# Substitutions in a nanobody modelled against a DUF4286 family protein

The target is a DUF4286 family protein from Bacteroides sp.

Target sequence: MMTIFNTTFFFAEAIAEKLRAELRTHWLKASTSLGVLPPLVLRMDAEEGVCRLAIQTYLQSPVEAERFEQEIASVLISYLTSMFGPEQFTAFSTIMEETEL

Starting nanobody (both chains are numbered sequentially): DVQLVESGGGLVQAGGSLRLSCAASGFTVNDYDMYWGRQAPGKGREWVSGIYRRSSNTAYASSVKGRFTISRDNAKNTLYLQMNNLKPEDTALYYCVKQNPSGAGGLSLGEDGFYWGQGTQVTVSS

The two are predicted to dock like this:
């Protein structure tokens, strides 16, 4: 059973180039190293000046997803918040598990 | 109903200290990213500090780093800002701020993505 740590990033277009570089250097590197599958990076259409991306990290269990949140996500989100401020950057994470209909 | 009540502001000499409190009701503080913001006279709002939900990780604006400390007391459902070595430029109305995720769509960067308290005044005299 696959567990997904999904984070959606909301950010101003003005910081988009720098934010994407920071996510590539830090977030995506962690997701690739710790995930059991390559992470997915998903773009959503921008709303007037606000860009949206999701990064999905594939983990073995909810326990591993909680660990990823505490050791990786909380640290990196705090770092990015310090860099850009919450008026220009915020993120929201959800732990999801694969299921059947 | 969500309510944020800030207190602890006042008049203080430069170099002094104050501790602000934010009593929260209607939600569990530990479940959301929380922040302090401020607005100086004649200026726009600016963020000051943040604390990540369910963790000890914090963020600070460069202007306050090393002088201000955000913390959370889950038993009291209260957020704090310890302000040390205060400067006249720290004079502002200080707000407690809650991240406000929408049910269906997630977050917004605008004011609808955050819930702001009424604020507590901090005045630093030279």

Every structure and binding outcome described here is computed, not measured.

## Trial 1

Y35N + R54S + G106S + L109I gives much weaker predicted binding than the starting design, which remains the template (the best design so far). In the template, CDR1 Tyr35 rests on target Pro86, the backbone of CDR2 Arg54 hydrogen-bonds to target Gln70, and CDR3 Gly106 grazes target Phe10. CDR3 Leu109 fills a broad patch formed by target residues 10–12, Val50 and 88–90. The variant cannot be placed reliably, and no single substitution can be blamed.

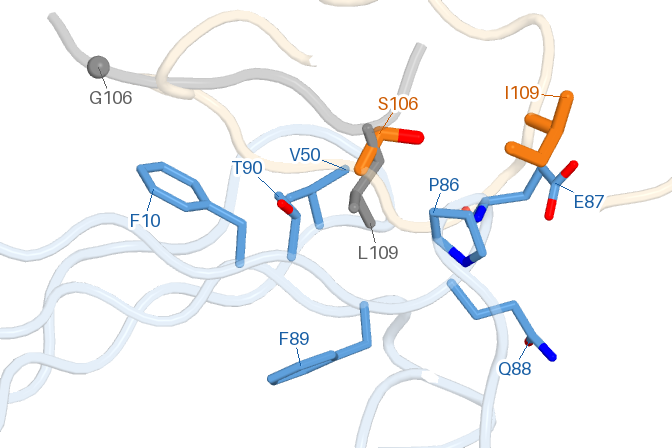
L109I and G106S overlaid on the template's pose near target Phe10, Val50 and Thr90, with old side chains gray, new ones orange and target residues blue. The close-ups each come from a single predicted structure, whose polar contacts are dashed; the description keeps to bonds found in a majority of the models.

## Trial 2

With T58A, predicted binding is far weaker, and the template stands. CDR2 Thr58 only brushes target Ser78, yet trimming it to alanine leaves the nanobody without a well-defined position. So marginal a contact does not explain the result.

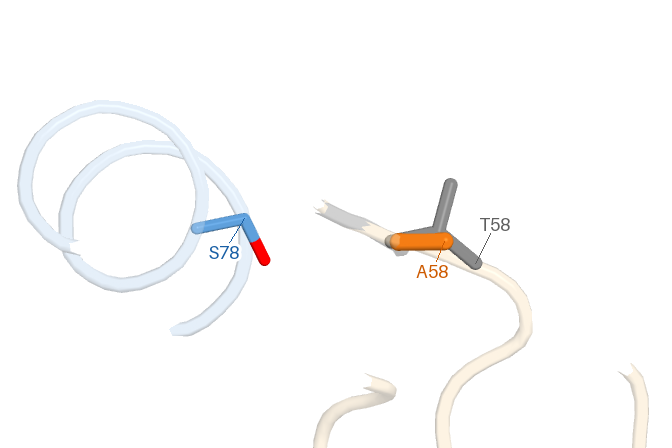
T58A overlaid on the template's pose beside target Ser78.

## Trial 3

S102P + G105E + L107K strengthens predicted binding and becomes the template. All three lie in CDR3. Ser102 has no lasting target contact, whereas Pro102 lies against target Phe10 and Phe92. Lys107 exchanges leucine's packing on target Phe10, Thr90 and Phe92 for a salt bridge to target Glu48. Glu105 makes no regular contact, where glycine skims target Phe10 and Arg52.

Nearby, binder Ser108 gains packing on target Phe10 and a backbone hydrogen bond to target Thr90. Binder Phe114 also reaches that threonine, while binder Gln99 loses its hydrogen bond to it. Proline's rigid, nonpolar ring plausibly suits the aromatic surface, but its contribution is not isolated.

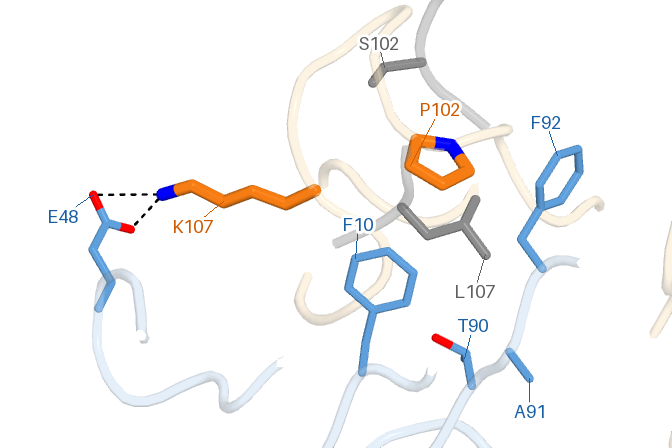
L107K and S102P with target Phe10, Glu48, Thr90 and Phe92.

## Trial 4

R54D weakens predicted binding and is not kept. The backbone hydrogen bond from CDR2 Arg54 to target Gln70 disappears, Asp54 finds no consistent partner, and the nanobody adopts a different pose. A negative charge near target Glu69 may be unfavorable, which could explain how a side-chain change disturbs a backbone contact.

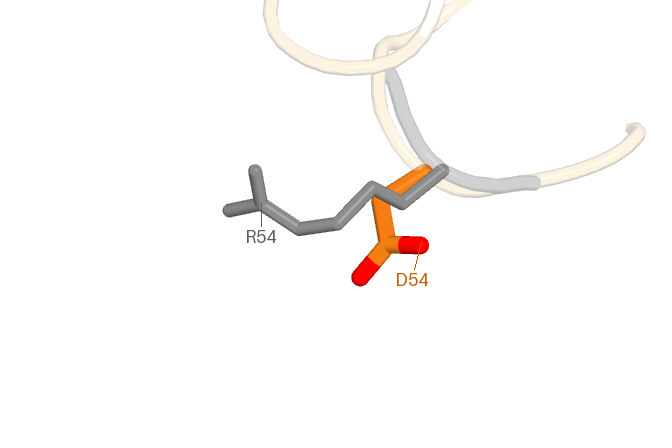
R54D with the old binder overlaid on the new pose, and no target residue close enough to be drawn.

## Trial 5

For R53Y + R54K + S108D, predicted binding is much weaker, so the template is unchanged. CDR2 Arg53 forms a salt bridge with target Glu69 and a hydrogen bond to the backbone of target Ser93, and tyrosine cannot supply its charge. Lys54 stays positive, while Asp108 puts a carboxylate where CDR3 serine meets target Phe10. No dependable pose emerges to distinguish these effects.

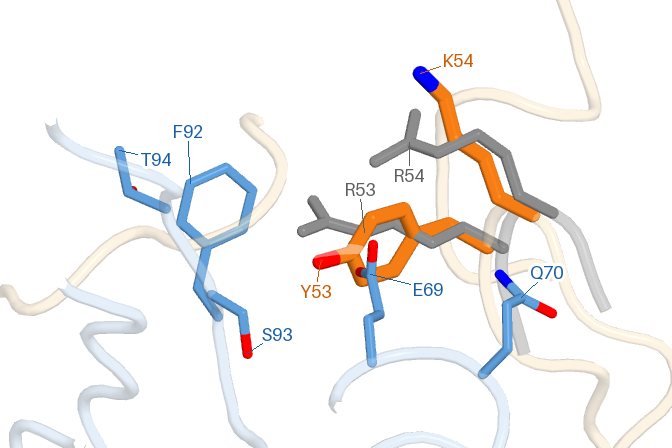
R53Y and R54K overlaid on the template's pose near target Glu69, Gln70 and Ser93.

## Trial 6

Y35F makes predicted binding far weaker and is discarded. CDR1 Tyr35 packs against target Pro86, and phenylalanine keeps the ring, yet the modelled complex becomes uncertain. The missing hydroxyl appears to matter, although it has no identified hydrogen bond to the target and the contacts do not reveal why.

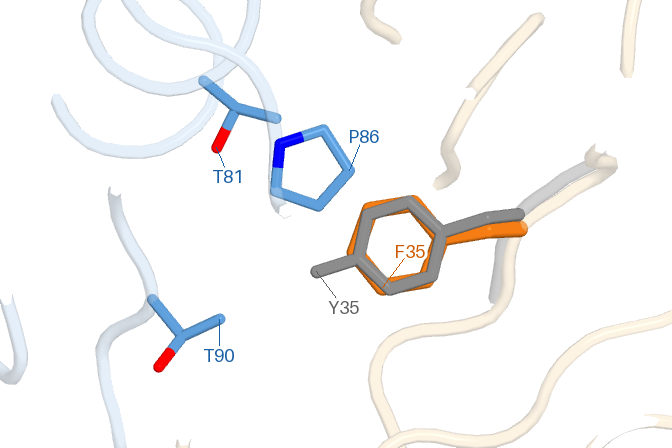
Y35F with target Thr81, Pro86 and Thr90.

## Trial 7

V29F + N30G + T58A + L109M yields stronger predicted binding, and all four are carried forward. CDR1 positions 29 and 30 have no persistent target contact before or after. CDR3 Met109 keeps leucine's packing on target Phe10, Phe11, Gln88 and Thr90 but not on Val50 or Phe89. CDR2 Ala58, like threonine, just reaches target Ser78 and Ser82, and neighboring binder Asn57 gains a backbone hydrogen bond to Ser78.

That bond may help, but the gain cannot be assigned to one substitution. Since T58A alone is unfavorable in trial 2, its effect seems to depend on the surrounding sequence.

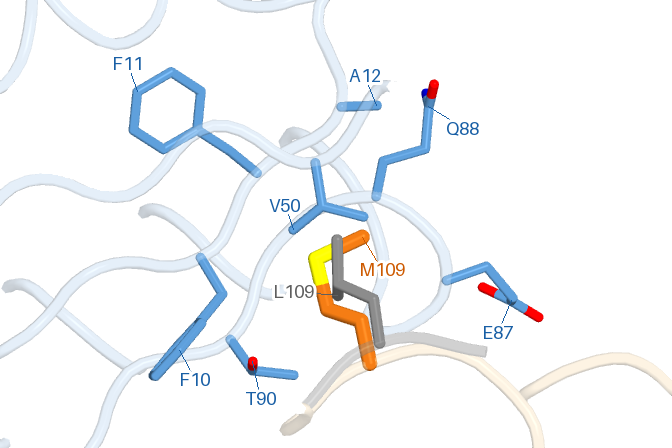
L109M with target Phe10, Phe11, Val50, Gln88 and Thr90.

## Trial 8

Y52S + Q99D + G106D leaves predicted binding much weaker, and the template is retained. CDR2 Tyr52 hydrogen-bonds to target Glu69 and lies along helix residues Ser74 and Ile77 of the target, a span serine is probably too short to cover. Asp99 lacks the amide with which CDR3 glutamine can donate a hydrogen bond to the backbone of target Ala91. Asp106 adds charge at the rim, near target Phe10 and Arg52. The variant has no reliable docking position.

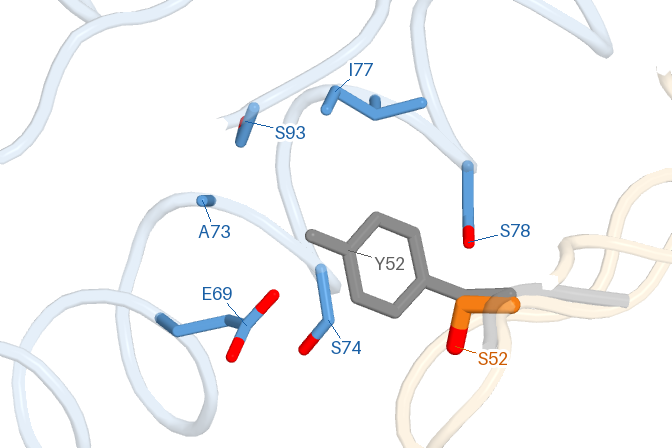
Y52S overlaid on the template's pose near target Glu69, Ser74 and Ile77.

## Trial 9

Predicted binding with F114T is far weaker, and the substitution is dropped. CDR3 Phe114 covers target Pro86 and Thr90, whereas the threonine variant has no convincing bound arrangement. A small, polar side chain probably cannot replace the broad nonpolar face of the ring.

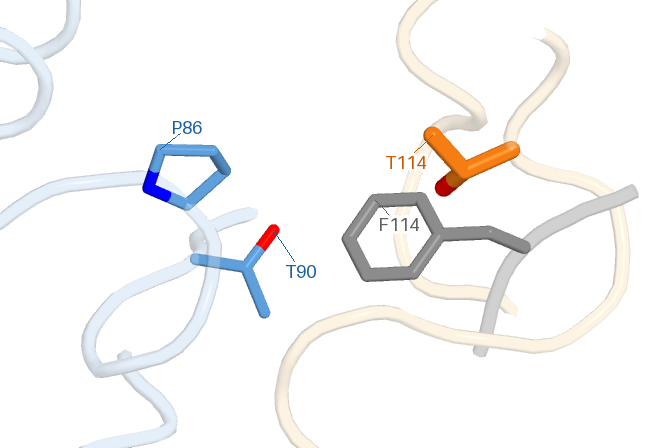
F114T with target Pro86 and Thr90.

## Trial 10

Y35W + Y52T + A59E + G106L greatly weakens predicted binding, leaving the template in place. Trp35 enlarges the binder ring on target Pro86, and Thr52 removes the one that reaches target Glu69. Glu59 introduces bulk and charge where CDR2 alanine fits against target Ser78, Thr81 and Ser82, while Leu106 enlarges a peripheral CDR3 glycine. Both crowding and lost packing are possible, but the pose is too uncertain to tell.

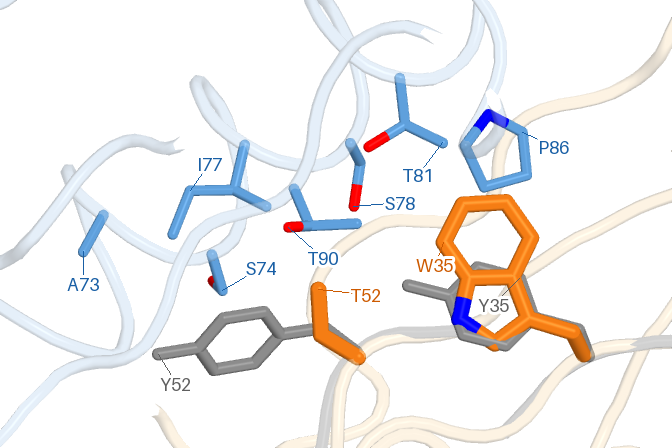
Y52T and Y35W overlaid on the template's pose near target Ser74, Ile77 and Pro86.

## Trial 11

With R53H + S55V + G106D, predicted binding is much weaker than for the template, which stays. Histidine is shorter than binder Arg53 and mostly neutral, so it is unlikely to preserve the salt bridge to target Glu69. CDR2 Ser55 only skims target Gln70 and Ser74, and binder Gly106 is similarly peripheral. Without a settled pose, the lost charge is only a candidate cause.

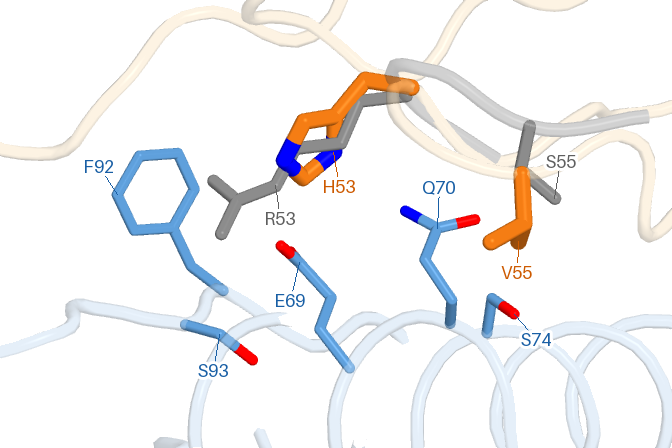
R53H and S55V overlaid on the template's pose near target Glu69, Gln70 and Ser74.

## Trial 12

Y32V gives stronger predicted binding and becomes the template. CDR1 Tyr32 packs on target Phe92, whereas Val32 makes no sustained target contact. Elsewhere, binder Met109 gains packing on target Phe89. Removing the large ring may let CDR3 settle better against the target's strands, though the contacts show no direct cause.

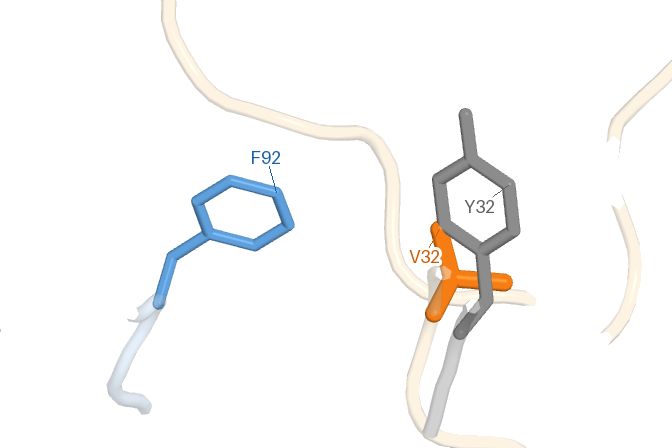
Y32V beside target Phe92.

## Trial 13

D33R + R53Y + P102I + S108G produces far weaker predicted binding and is set aside. Arg33 reverses the charge of a CDR1 aspartate lying just within reach of target Ile77 and Ala91. Tyr53 removes the binder charge paired with target Glu69. In CDR3, Ile102 and Gly108 replace residues that pack on target Phe10 and may also loosen the loop. The variant's placement is unresolved.

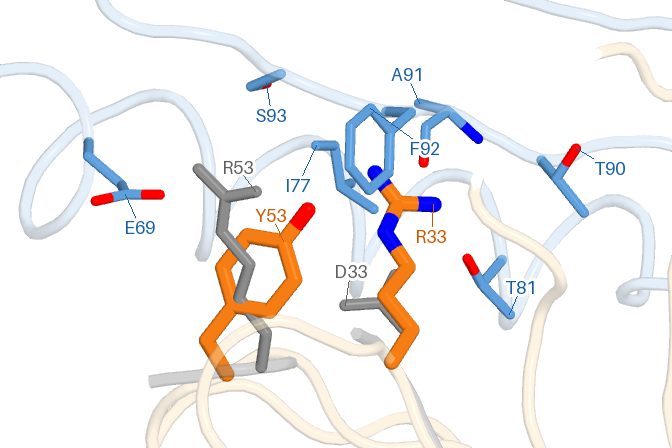
D33R and R53Y overlaid on the template's pose near target Glu69, Ile77 and Ala91.

## Trial 14

For Y52Q + K107N + S108F + F114M, predicted binding is much weaker, and the template is kept. Binder Gln52 still packs on target Ser74 and Ile77 and forms hydrogen bonds to target Ser78 and the Ser74 backbone, but it loses tyrosine's contact with target Glu69. Binder Arg53 and Arg54, which by now both form salt bridges to Glu69 in the template, lose them, and Arg53 no longer packs on target Ser93.

In CDR3, Phe108 packs on target Phe10 and Thr90 without serine's backbone hydrogen bond, and Met114 retains only target Pro86. Asn107 grazes target Val50, replacing a lysine that no longer holds a stable contact, and Gln99 regains its bond to target Thr90. The new hydrogen bonds apparently do not offset the losses around Glu69 and elsewhere.

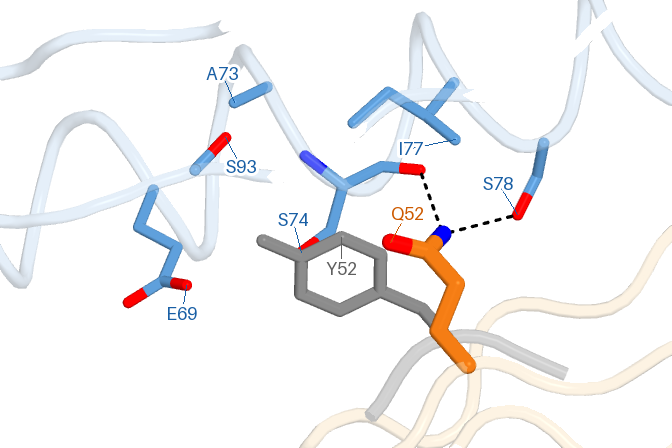
Y52Q with target Glu69, Ser74, Ile77 and Ser78.

## Trial 15

D31N + R53P + N57R + P101G results in far weaker predicted binding and is not adopted. Pro53 can offer neither the charge nor the hydrogen bond of binder Arg53. Arg57 may crowd the target helix, where CDR2 asparagine bonds to Ser74 and Ser78 and packs on Val75. Gly101 removes a CDR3 ring from target Phe92, which CDR1 Asp31 only brushes. No trustworthy pose is available to separate these effects.

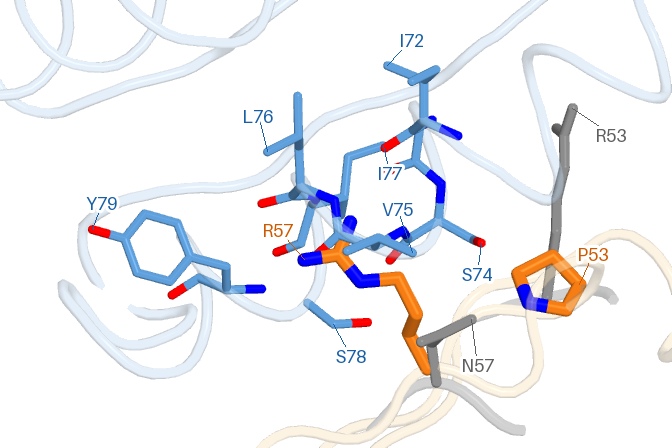
N57R and R53P overlaid on the template's pose, with target Ser74, Val75 and Ser78.

## Trial 16

With F114L, predicted binding is weaker, so the template keeps phenylalanine. Binder Leu114 still packs on target Pro86 but no longer on Thr90, and binder Met109 loses its Thr90 contact too. The penalty is milder than for threonine in trial 9, suggesting that nonpolar bulk does part of the job and the full ring does it better.

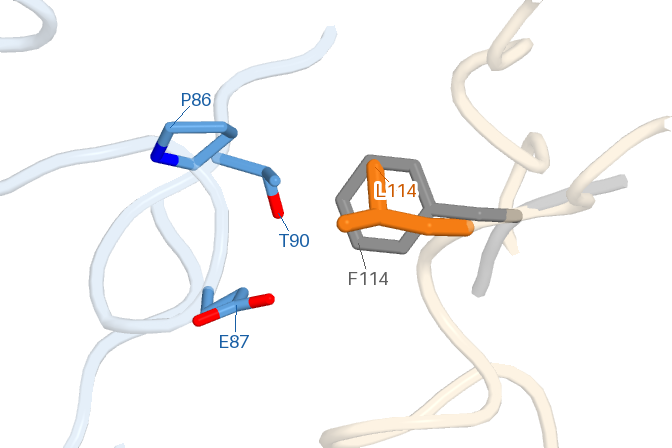
F114L with target Pro86, Glu87 and Thr90.

## Trial 17

R53P + Q99H + P101S + M109L makes predicted binding much weaker and is discarded. The substitutions remove the binder Arg53 salt bridge to target Glu69, alter the CDR3 hydrogen-bond partner of target Ala91, and take a proline off target Phe92. The complex is poorly defined. Leu109 fits the target's Phe10 patch in earlier templates, making it a less likely cause.

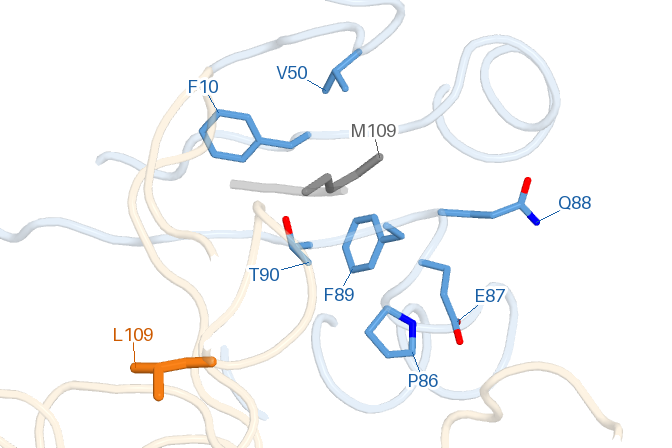
M109L overlaid on the template's pose near target Phe10, Val50 and Thr90.

## Trial 18

Predicted binding for D33N + N57W + G106S + F114V is far weaker, and the template holds. Trp57 places a bulky ring where a compact binder amide bonds to target Ser74. Val114 shrinks the side chain over target Pro86 and Thr90, in line with the other unfavorable replacements of binder Phe114. Binder positions 33 and 106 have only marginal contacts in the template. The variant takes no clear pose.

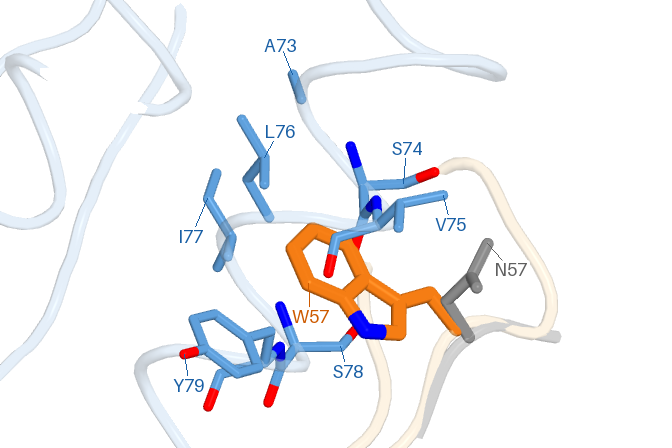
N57W overlaid on the template's pose near target Ser74, Val75 and Ser78.

## Trial 19

R53Q + P102E + G106L + M109L gives much weaker predicted binding and is not carried forward. Binder Gln53 can form hydrogen bonds but no salt bridge with target Glu69, and Glu102 brings a charge to target Phe10 and Phe92. Leu106 adds bulk near target Arg52, while Leu109 restores the starting residue. The variant cannot be positioned with confidence, so individual effects remain unknown.

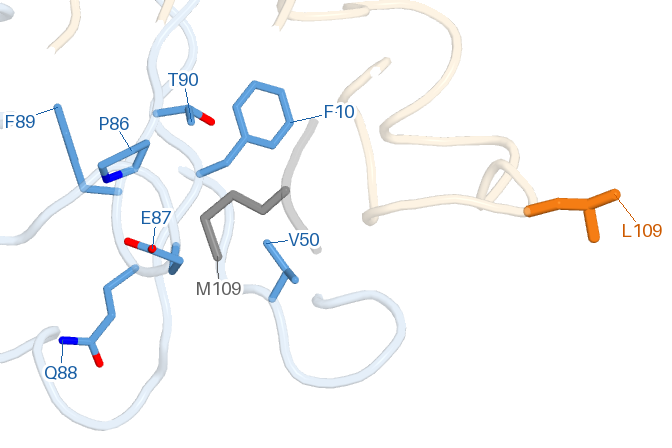
M109L overlaid on the template's pose near target Phe10, Gln88 and Phe89.

## Final design and the target's preferences

The best design is the template from trial 12, carrying V29F + N30G + Y32V + T58A + S102P + G105E + L107K + L109M. Its predicted binding is much stronger than that of the starting design, and its interface is modelled with confidence.

Final sequence: DVQLVESGGGLVQAGGSLRLSCAASGFTFGDVDMYWGRQAPGKGREWVSGIYRRSSNAAYASSVKGRFTISRDNAKNTLYLQMNNLKPEDTALYYCVKQNPPGAEGKSMGEDGFYWGQGTQVTVSS

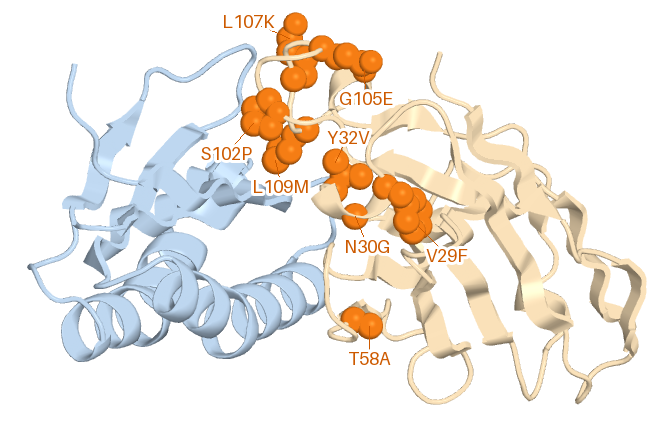
The final complex, with the target pale blue, the binder pale orange and side chains that differ from the start as orange spheres.

Along the target's helix, the predictions favor binder Tyr52, Arg53 and Arg54 gathered around target Glu69, supplying a hydrogen-bonding ring and positive charge. Compact Asn57 and small Ala59 follow the helix from target Ser74 to Ser82. Framework Trp47 packs on target Thr81, Ser82, Gly85 and Pro86, and the backbone of framework Tyr60 bonds to Ser82, although neither framework position is varied.

On the target's strands and adjoining loops, the predictions favor mainly nonpolar packing: binder Pro101 and Pro102 on target Phe92, Met109 across the patch around target Phe10, and Tyr35 and Phe114 on target Pro86. Binder Gln99 and Ser108 add hydrogen bonds to target Ala91 and Thr90. At binder position 32, valine is preferred to tyrosine even though it gives up a contact.

Single substitutions argue against an acidic residue at binder position 54, removal of the Tyr35 hydroxyl, and smaller side chains at 114, while Ala58 is tolerated only in a changed background. On the less direct evidence of combined substitutions, the predictions also disfavor replacing Tyr52 or Arg53, enlarging positions 57, 59 or 106, and removing the CDR3 prolines.